Shaping a helical minibinder against a lipocalin-like protein

Our target is a lipocalin-like protein from Maribacter: MKISISILLLFFLTCQKDDVFYDTPIDETGIVGEWLLKETYISPGGETDWKDVAEGHMYLFRSDGSFQKTATATTPGQTGDYEINENELILYVNNDTAKDTLGFNANFNDVKTILTLSPTYPNMCIEGCYYRYKKQ

We start from this 79-residue minibinder: QLEITIIFIKIRIEIRKFFQKKKEEVKKKMKEEEEENPGKNPEKMRELKRELNSLIVAKHEILTKVTKLHIETLIELNQ

A model of the two together, with the target as the first chain:
């Protein structure tokens, strides 16, 4: 079903004329807003438990395609642009000389209040790494 | 299997990186044109908008073909 819906969207987009810019509508995904990291699941190999995060970072995703990630005590913040298509979230992170690219599998719960990210690029966590965010 | 899926994820992301870079280059030209000649060269601005639209269309077409190939590869391997 998702593949069929995506194909239809691409056909509609490719039929549009020169005066219209078409990219995937960001608002349809539910990602726009503020998302606080609440739990992590990082397997060393085998099953483990979700761990609470006391001072998690936050992602802000804007409808104009920009994002921010807040700084924590141990990590600096980030800014940049993003793209989301189906379950693919791509962050184009600003740095001093170039953009770094980070890819994630992004899964929402049905009501779009929980977002689970799992890194796919540049490295995929084979044993399972999941970062659970709650919408603020 | 998993190895094939990892390869296709990397291919899709490299394609998106390429088109993101090209889109940013066109947007930079549009910003420079508007700052240098505000509203005075509408044909140049239309040309840049057409270029941007062409990049969006090309990205979608290529990603569609890559996704189709990914699916076909998984089906072939399942036999």
């Amino acid at each position: 079903m998702k593949i069929s819906i995506s194909i239809l969207l691409l056909f509609f987009l490719t039929c549009q004329k020169d005066d219209v810019f078409y990219d995937t509508p960001i608002d349809e995904t539910g990602i726009v807003g503020e998302w606080l990291l609440k739990e992590t699941y990082i397997s060393p190999g085998g099953e483990t438990d979700w761990k609470d995060v006391a001072e998690g970072h936050m992602y802000l995703f804007r409808s104009d395609g920009s994002f921010q990630k807040t700084a924590t005590a141990t990590t600096p913040g980030q800014t940049g642009d993003y793209e989301i298509n189906e379950n693919e979230l791509i962050l184009y992170v600003n740095n001093d000389t170039a953009k770094d690219t980070l890819g994630f599998n992004a899964n929402f719960n049905d009501v779009k209040t929980i977002l689970t990210l799992s890194p796919t690029y540049p490295n995929m966590c084979i044993e399972g790494c999941y970062y659970r965010y709650k919408k603020q | 299997q998993l190895e094939i899926t990892i390869i296709f994820i990397k291919i899709r992301i490299e394609i998106r990186k390429f088109f993101q870079k090209k889109k940013e280059e066109v947007k930079k030209k549009m910003k420079e044109e508007e700052e240098e000649n505000p509203g005075k060269n509408p044909e140049k601005m239309r040309e840049l908008k057409r270029e941007l639209n062409s990049l969006i269309v090309a990205k979608h077409e290529i990603l569609t073909k890559v996704t189709k190939l990914h699916i076909e590869t998984l089906i072939e391997l399942n036999q």

The site is a stretch of the target's strands and nearby loops, where acidic Asp81, Glu83 and Glu88 lie beside Ile90, Tyr92 and Tyr121. The binder lays its first helix along this surface, while its second reaches the loop carrying the target's Phe21 and Asp23. All structures here are computed, and every effect on binding is judged from those models rather than measured.

Our first candidate, E14W+Q20N, is expected to weaken binding. In the starting design, the binder's Glu14 hydrogen-bonds to the target's Tyr121, and its Gln20 rests against the target's Tyr92. Tryptophan removes the carboxylate and asparagine shortens the reach, so either could be responsible. The models give no reliable placement for this variant, and we keep the starting design.

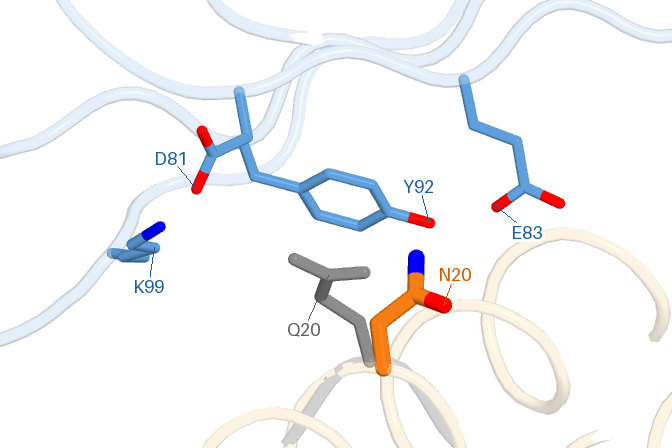
Q20N overlaid on the earlier pose, with the old side chain in gray, the new one in orange and the target's Asp81, Glu83, Tyr92 and Lys99 in blue. In every panel, a dashed line is a polar contact in that particular model; the text follows the consensus of the predictions, so the two can differ.

Here K59N+H60S lowers predicted binding. On the second helix, Lys59 forms salt bridges with the target's Asp23 and Glu83, while His60 only grazes Asp23. Losing a positive charge between acidic residues seems the likelier cause, but the mutations come together and the new pose is uncertain.

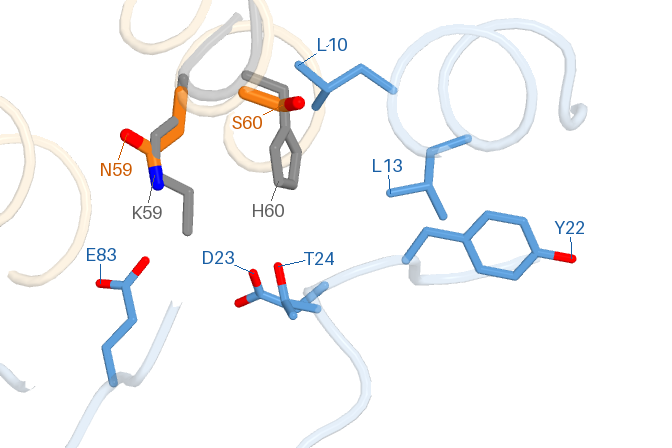
K59N+H60S overlaid on the earlier pose, near the target's Tyr22, Asp23, Thr24 and Glu83.

In the Q20Y+K59R+K68M variant, the modelled interaction with the target is strengthened. Where Gln20 lay only against the target's Tyr92, the new tyrosine packs against Asp81, Tyr92 and Lys99 and hydrogen-bonds to Asp81 and Lys99. Arg59 keeps the lysine's salt bridges, and position 68 stays clear of the target with either residue. Nearby contacts rearrange: the binder's Arg16 replaces Ile13 against the target's Ile90, and Lys17 loses its hydrogen bond to the target's Tyr121.

The tyrosine is the most visible change, though this candidate alone cannot assign the credit. All three mutations carry forward as the best design so far.

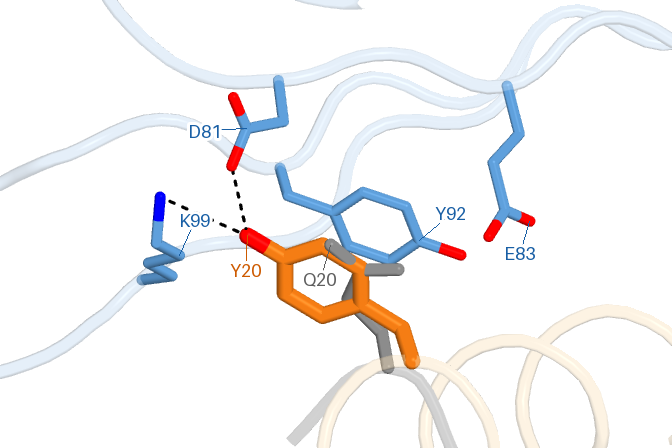
Q20Y among the target's Asp81, Glu83, Tyr92 and Lys99.

Y20R+E24L+E61N is expected to reduce binding. The binder's Glu24 sits close to the like-charged Asp81 of the target, and Glu61 makes no lasting contact. Leucine would remove that repulsion, but arginine gives up the ring at position 20 and brings a positive charge toward the target's Lys99. That may outweigh any relief, although no dependable pose emerges to show it.

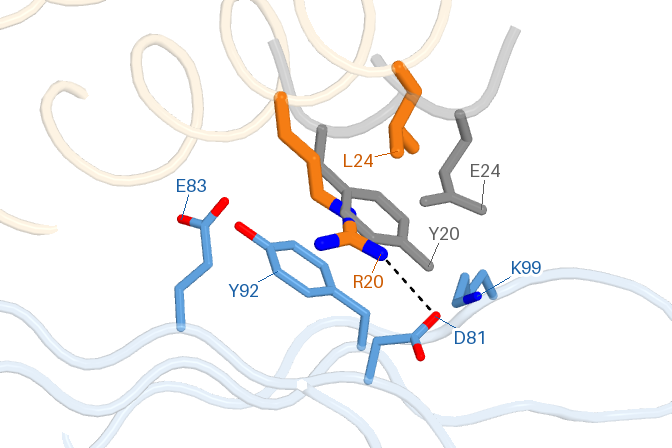
Y20R+E24L beside the target's Asp81, Glu83, Tyr92 and Lys99.

Here Y20Q+H60M sharply lowers predicted binding, and the binder's placement becomes uncertain. His60 has no regular partner on the target in the best design so far, whereas Tyr20 both packs and hydrogen-bonds. Suspicion falls on the return to glutamine, though methionine could contribute.

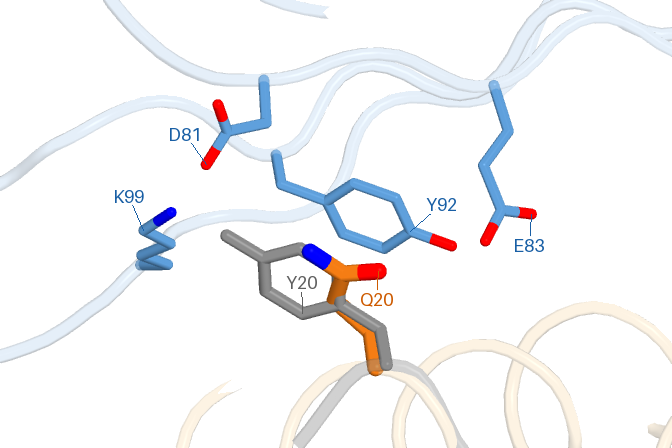
Y20Q with the target's Asp81, Glu83, Tyr92 and Lys99.

In the I9V+I56L variant, the computed interaction is strengthened. Valine, one carbon smaller than isoleucine, still sits against the target's Thr120. On the second helix, Ile56 was by now leaning on the target's Val20, and leucine merely brushes Tyr22 instead. These contacts do not explain the gain, and neither mutation can claim it alone. Both join the best design so far.

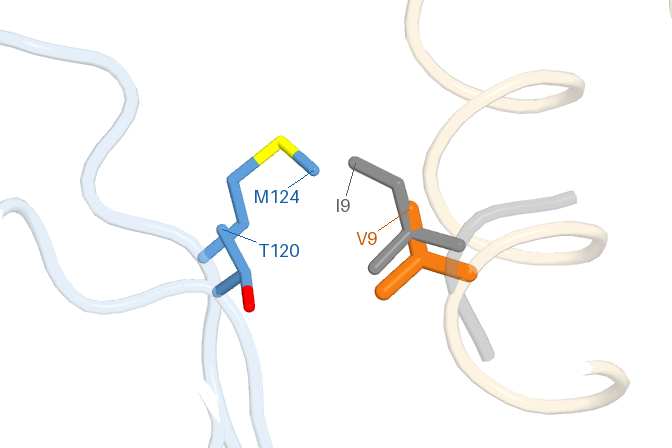
I9V next to the target's Thr120 and Met124.

R59L is expected to weaken binding greatly. Arg59 forms salt bridges with the target's Asp23 and Glu83, which leucine cannot do, and the binder no longer finds a convincing pose. Lysine and arginine both make these bridges, while the candidates with asparagine or leucine both fall back. We can infer that this position needs a long, positively charged side chain.

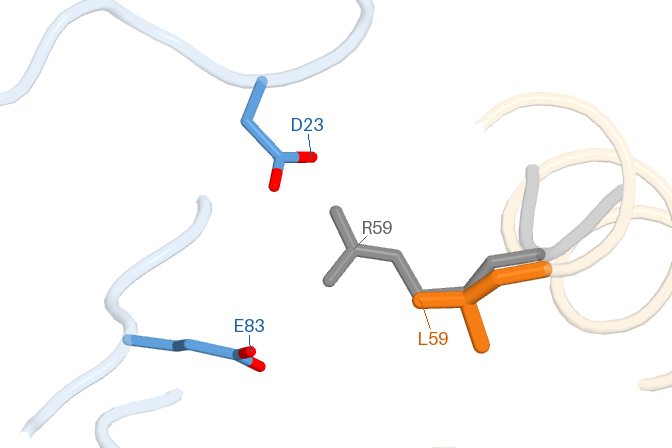
R59L overlaid on the earlier pose, with the target's Asp23 and Glu83.

Here L56M+H60L lowers predicted binding. Methionine loses Leu56's light touch on the target's Tyr22, while Leu60 packs against the target's Phe21, where histidine had no stable contact. Leucine against an aromatic ring is reasonable chemistry, so the contacts leave the decline largely unexplained. An added hydrophobic contact does not guarantee a better design.

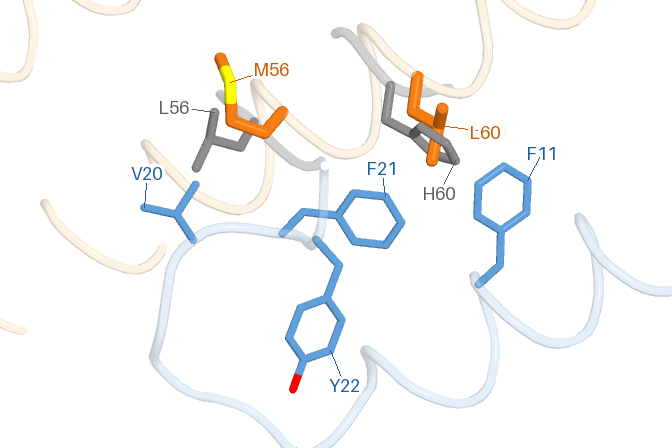
L56M+H60L near the target's Phe11, Val20, Phe21 and Tyr22.

In the Y20Q variant, the modelled interaction is greatly weakened. Glutamine still lies against the target's Tyr92, but the packing and hydrogen bonds with Asp81 and Lys99 are gone. The binder shifts, and its Glu24 forms a salt bridge with Lys99, which does not make up the loss. This single mutation isolates the value of Tyr20. Its broad ring and hydroxyl tip apparently suit a spot that offers both a packing surface and polar partners.

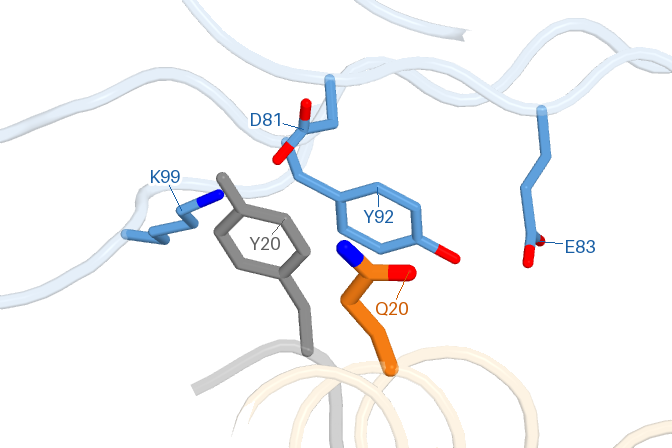
Y20Q beside the target's Asp81, Glu83, Tyr92 and Lys99.

K10N+K17P is expected to cut binding severely. The binder's Lys10 lies against the target's Tyr121 and Lys17 against Thr101, a reminder that lysine's long carbon chain can serve as a packing surface. Asparagine is much shorter, and proline lacks the backbone hydrogen needed in the middle of a helix. Either could do harm, and without a trustworthy pose we cannot separate them.

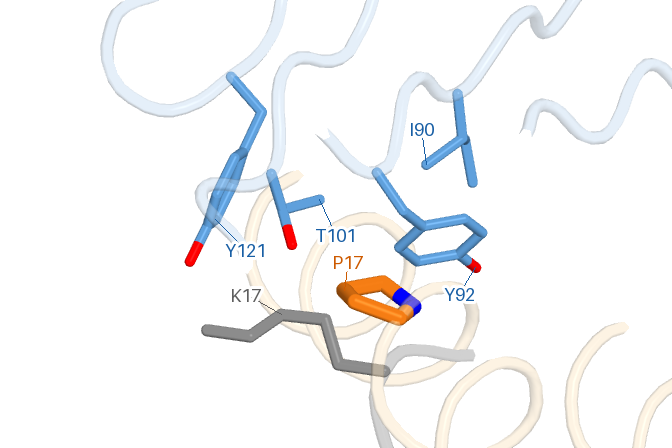
K17P overlaid on the earlier pose, near the target's Ile90, Tyr92, Thr101 and Tyr121.

Here R16Y raises predicted binding by a large margin. Arg16 formed salt bridges with the target's Glu83 and Glu88 and packed against Ile90. Tyrosine gives up the bridges, but hydrogen-bonds to Asn85 and Glu88 and packs against both, as well as Ile90. A hydrogen bond to the target's Tyr92 involving the backbone persists. The pose adjusts, bringing the binder's Thr5 onto the target's Met124 and breaking the hydrogen bond from Glu14 to the target's Tyr121.

A rigid ring with a polar tip probably fits this partly hydrophobic, partly polar patch better than a flexible charged chain does. With Tyr16, we have a new best design so far.

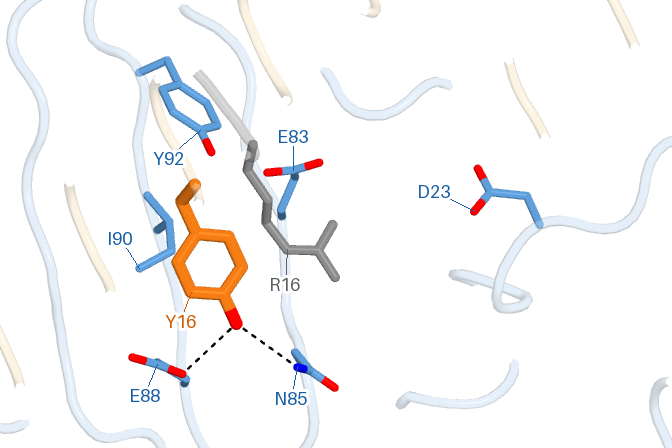
R16Y among the target's Glu83, Asn85, Glu88, Ile90 and Tyr92.

In the I13E variant, the computed interaction is much weaker, with no well-defined pose. The binder's Ile13 nestles against the target's Thr101 and Tyr121. Glutamate would put a charge where a hydrophobic side chain fits, and the cost of stripping away its water is a plausible reason for the loss.

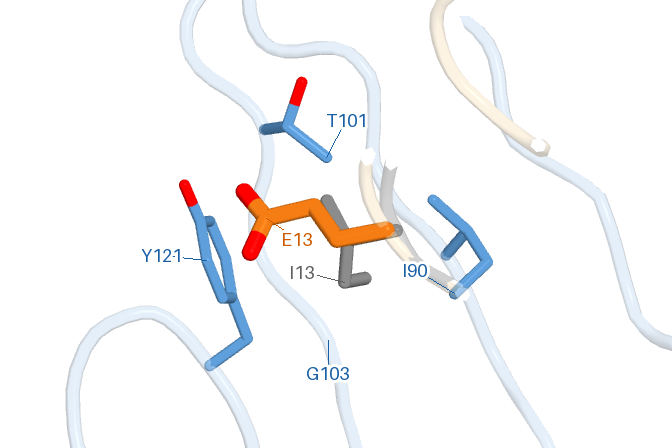
I13E overlaid on the earlier pose, with the target's Ile90, Thr101, Gly103 and Tyr121.

R12S is expected to weaken binding considerably. The binder's Arg12 forms a salt bridge with the target's Glu88, and serine has neither the charge nor the reach to replace it. The placement becomes unreliable, suggesting that this bridge helps hold the first helix. Notice the contrast with position 16, where the replacement for arginine brought contacts of its own.

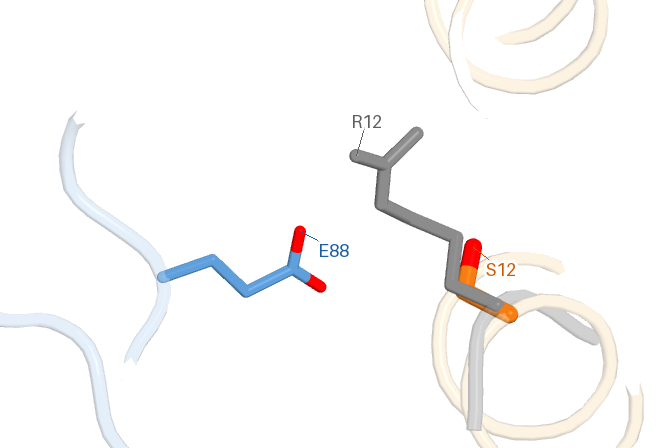
R12S overlaid on the earlier pose, beside the target's Glu88.

Here V9I+Y20Q+N53R sharply lowers predicted binding and leaves the pose unresolved. Val9 now packs against the target's Thr120 and Met124, while Asn53 only skims the target's Phe21. Both mutations there add bulk, but losing Tyr20 has already proved costly by itself, so we learn little about isoleucine or arginine at these positions.

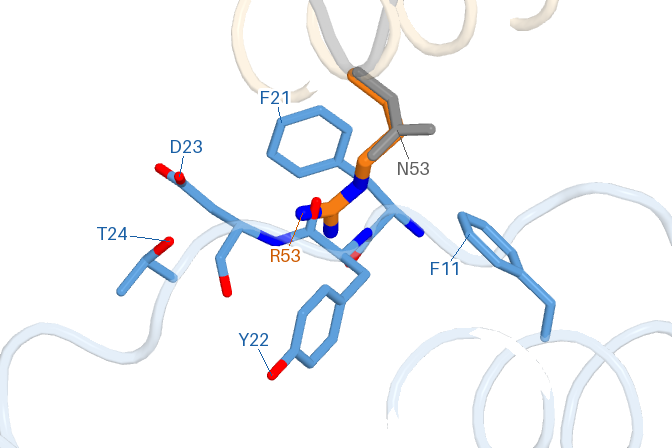
N53R overlaid on the earlier pose, near the target's Phe21, Tyr22, Asp23 and Thr24.

In the Y20Q variant of the design that now carries Tyr16, the modelled interaction is again greatly weakened. This time the binder has no credible placement once Tyr20's contacts with the target's Asp81, Tyr92 and Lys99 are given up. The tyrosine at position 16 evidently cannot stand in for the one a helical turn away.

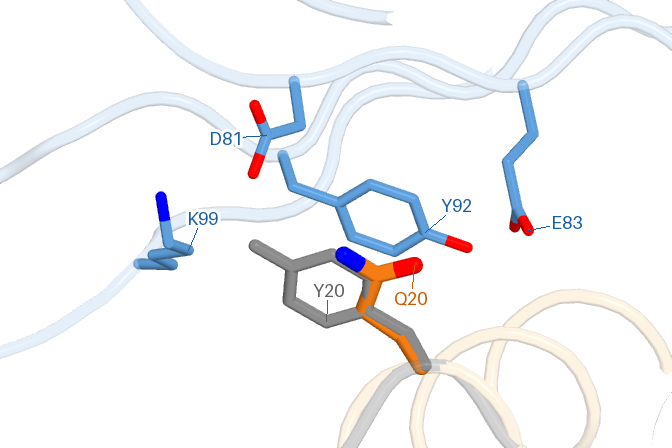
Y20Q overlaid on the earlier pose, with the target's Asp81, Glu83, Tyr92 and Lys99.

L2F+Y20D is expected to weaken binding drastically. The binder's Leu2 rests on the target's Ile126, where phenylalanine would be bulkier. Aspartate removes the ring at position 20 and sets a negative charge near the target's Asp81. That seems sufficient cause, but the pose is uncertain and phenylalanine's own effect remains unknown.

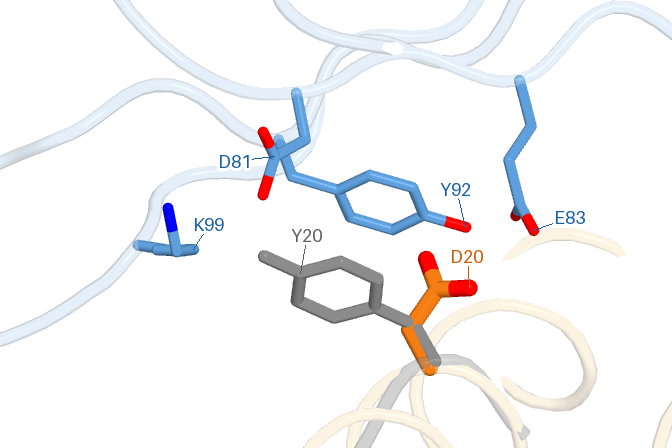
Y20D overlaid on the earlier pose, near the target's Asp81, Glu83, Tyr92 and Lys99.

The best design overall therefore carries I9V+R16Y+Q20Y+I56L+K59R+K68M. It is predicted to bind far better than the start, with a confidently modelled interface. Its sequence is: QLEITIIFVKIRIEIYKFFYKKKEEVKKKMKEEEEENPGKNPEKMRELKRELNSLLVARHEILTKVTMLHIETLIELNQ

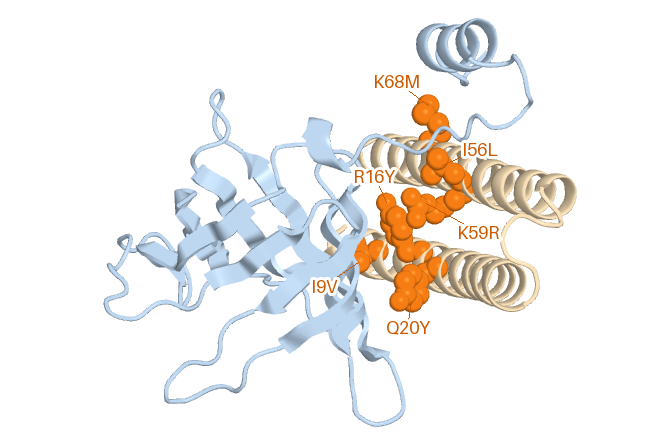
The whole final complex, with the target in pale blue, the binder in pale orange and the side chains that differ from the start as orange spheres.

So what does this target want? The predictions favor two tyrosines on the binder's first helix, each combining packing with hydrogen bonds: Tyr16 against the target's Asn85, Glu88 and Ile90, and Tyr20 against Asp81, Tyr92 and Lys99. They favor hydrophobic Ile13 against the target's Thr101 and Tyr121, and long positive side chains at binder positions 12 and 59, paired with the target's Glu88 and Glu83. The binder's Leu2, Thr5, Ile6 and Val9 extend the packing over the target's Thr120, Met124 and Ile126, with Lys10 and Lys17 lying along the interface and Lys23 also bridging to Glu83, though none of these is tested alone.

The predictions argue against giving up either tyrosine, putting an acid at position 13, or neutralizing position 12 or 59. With less certainty, they also disfavor a proline within the first helix.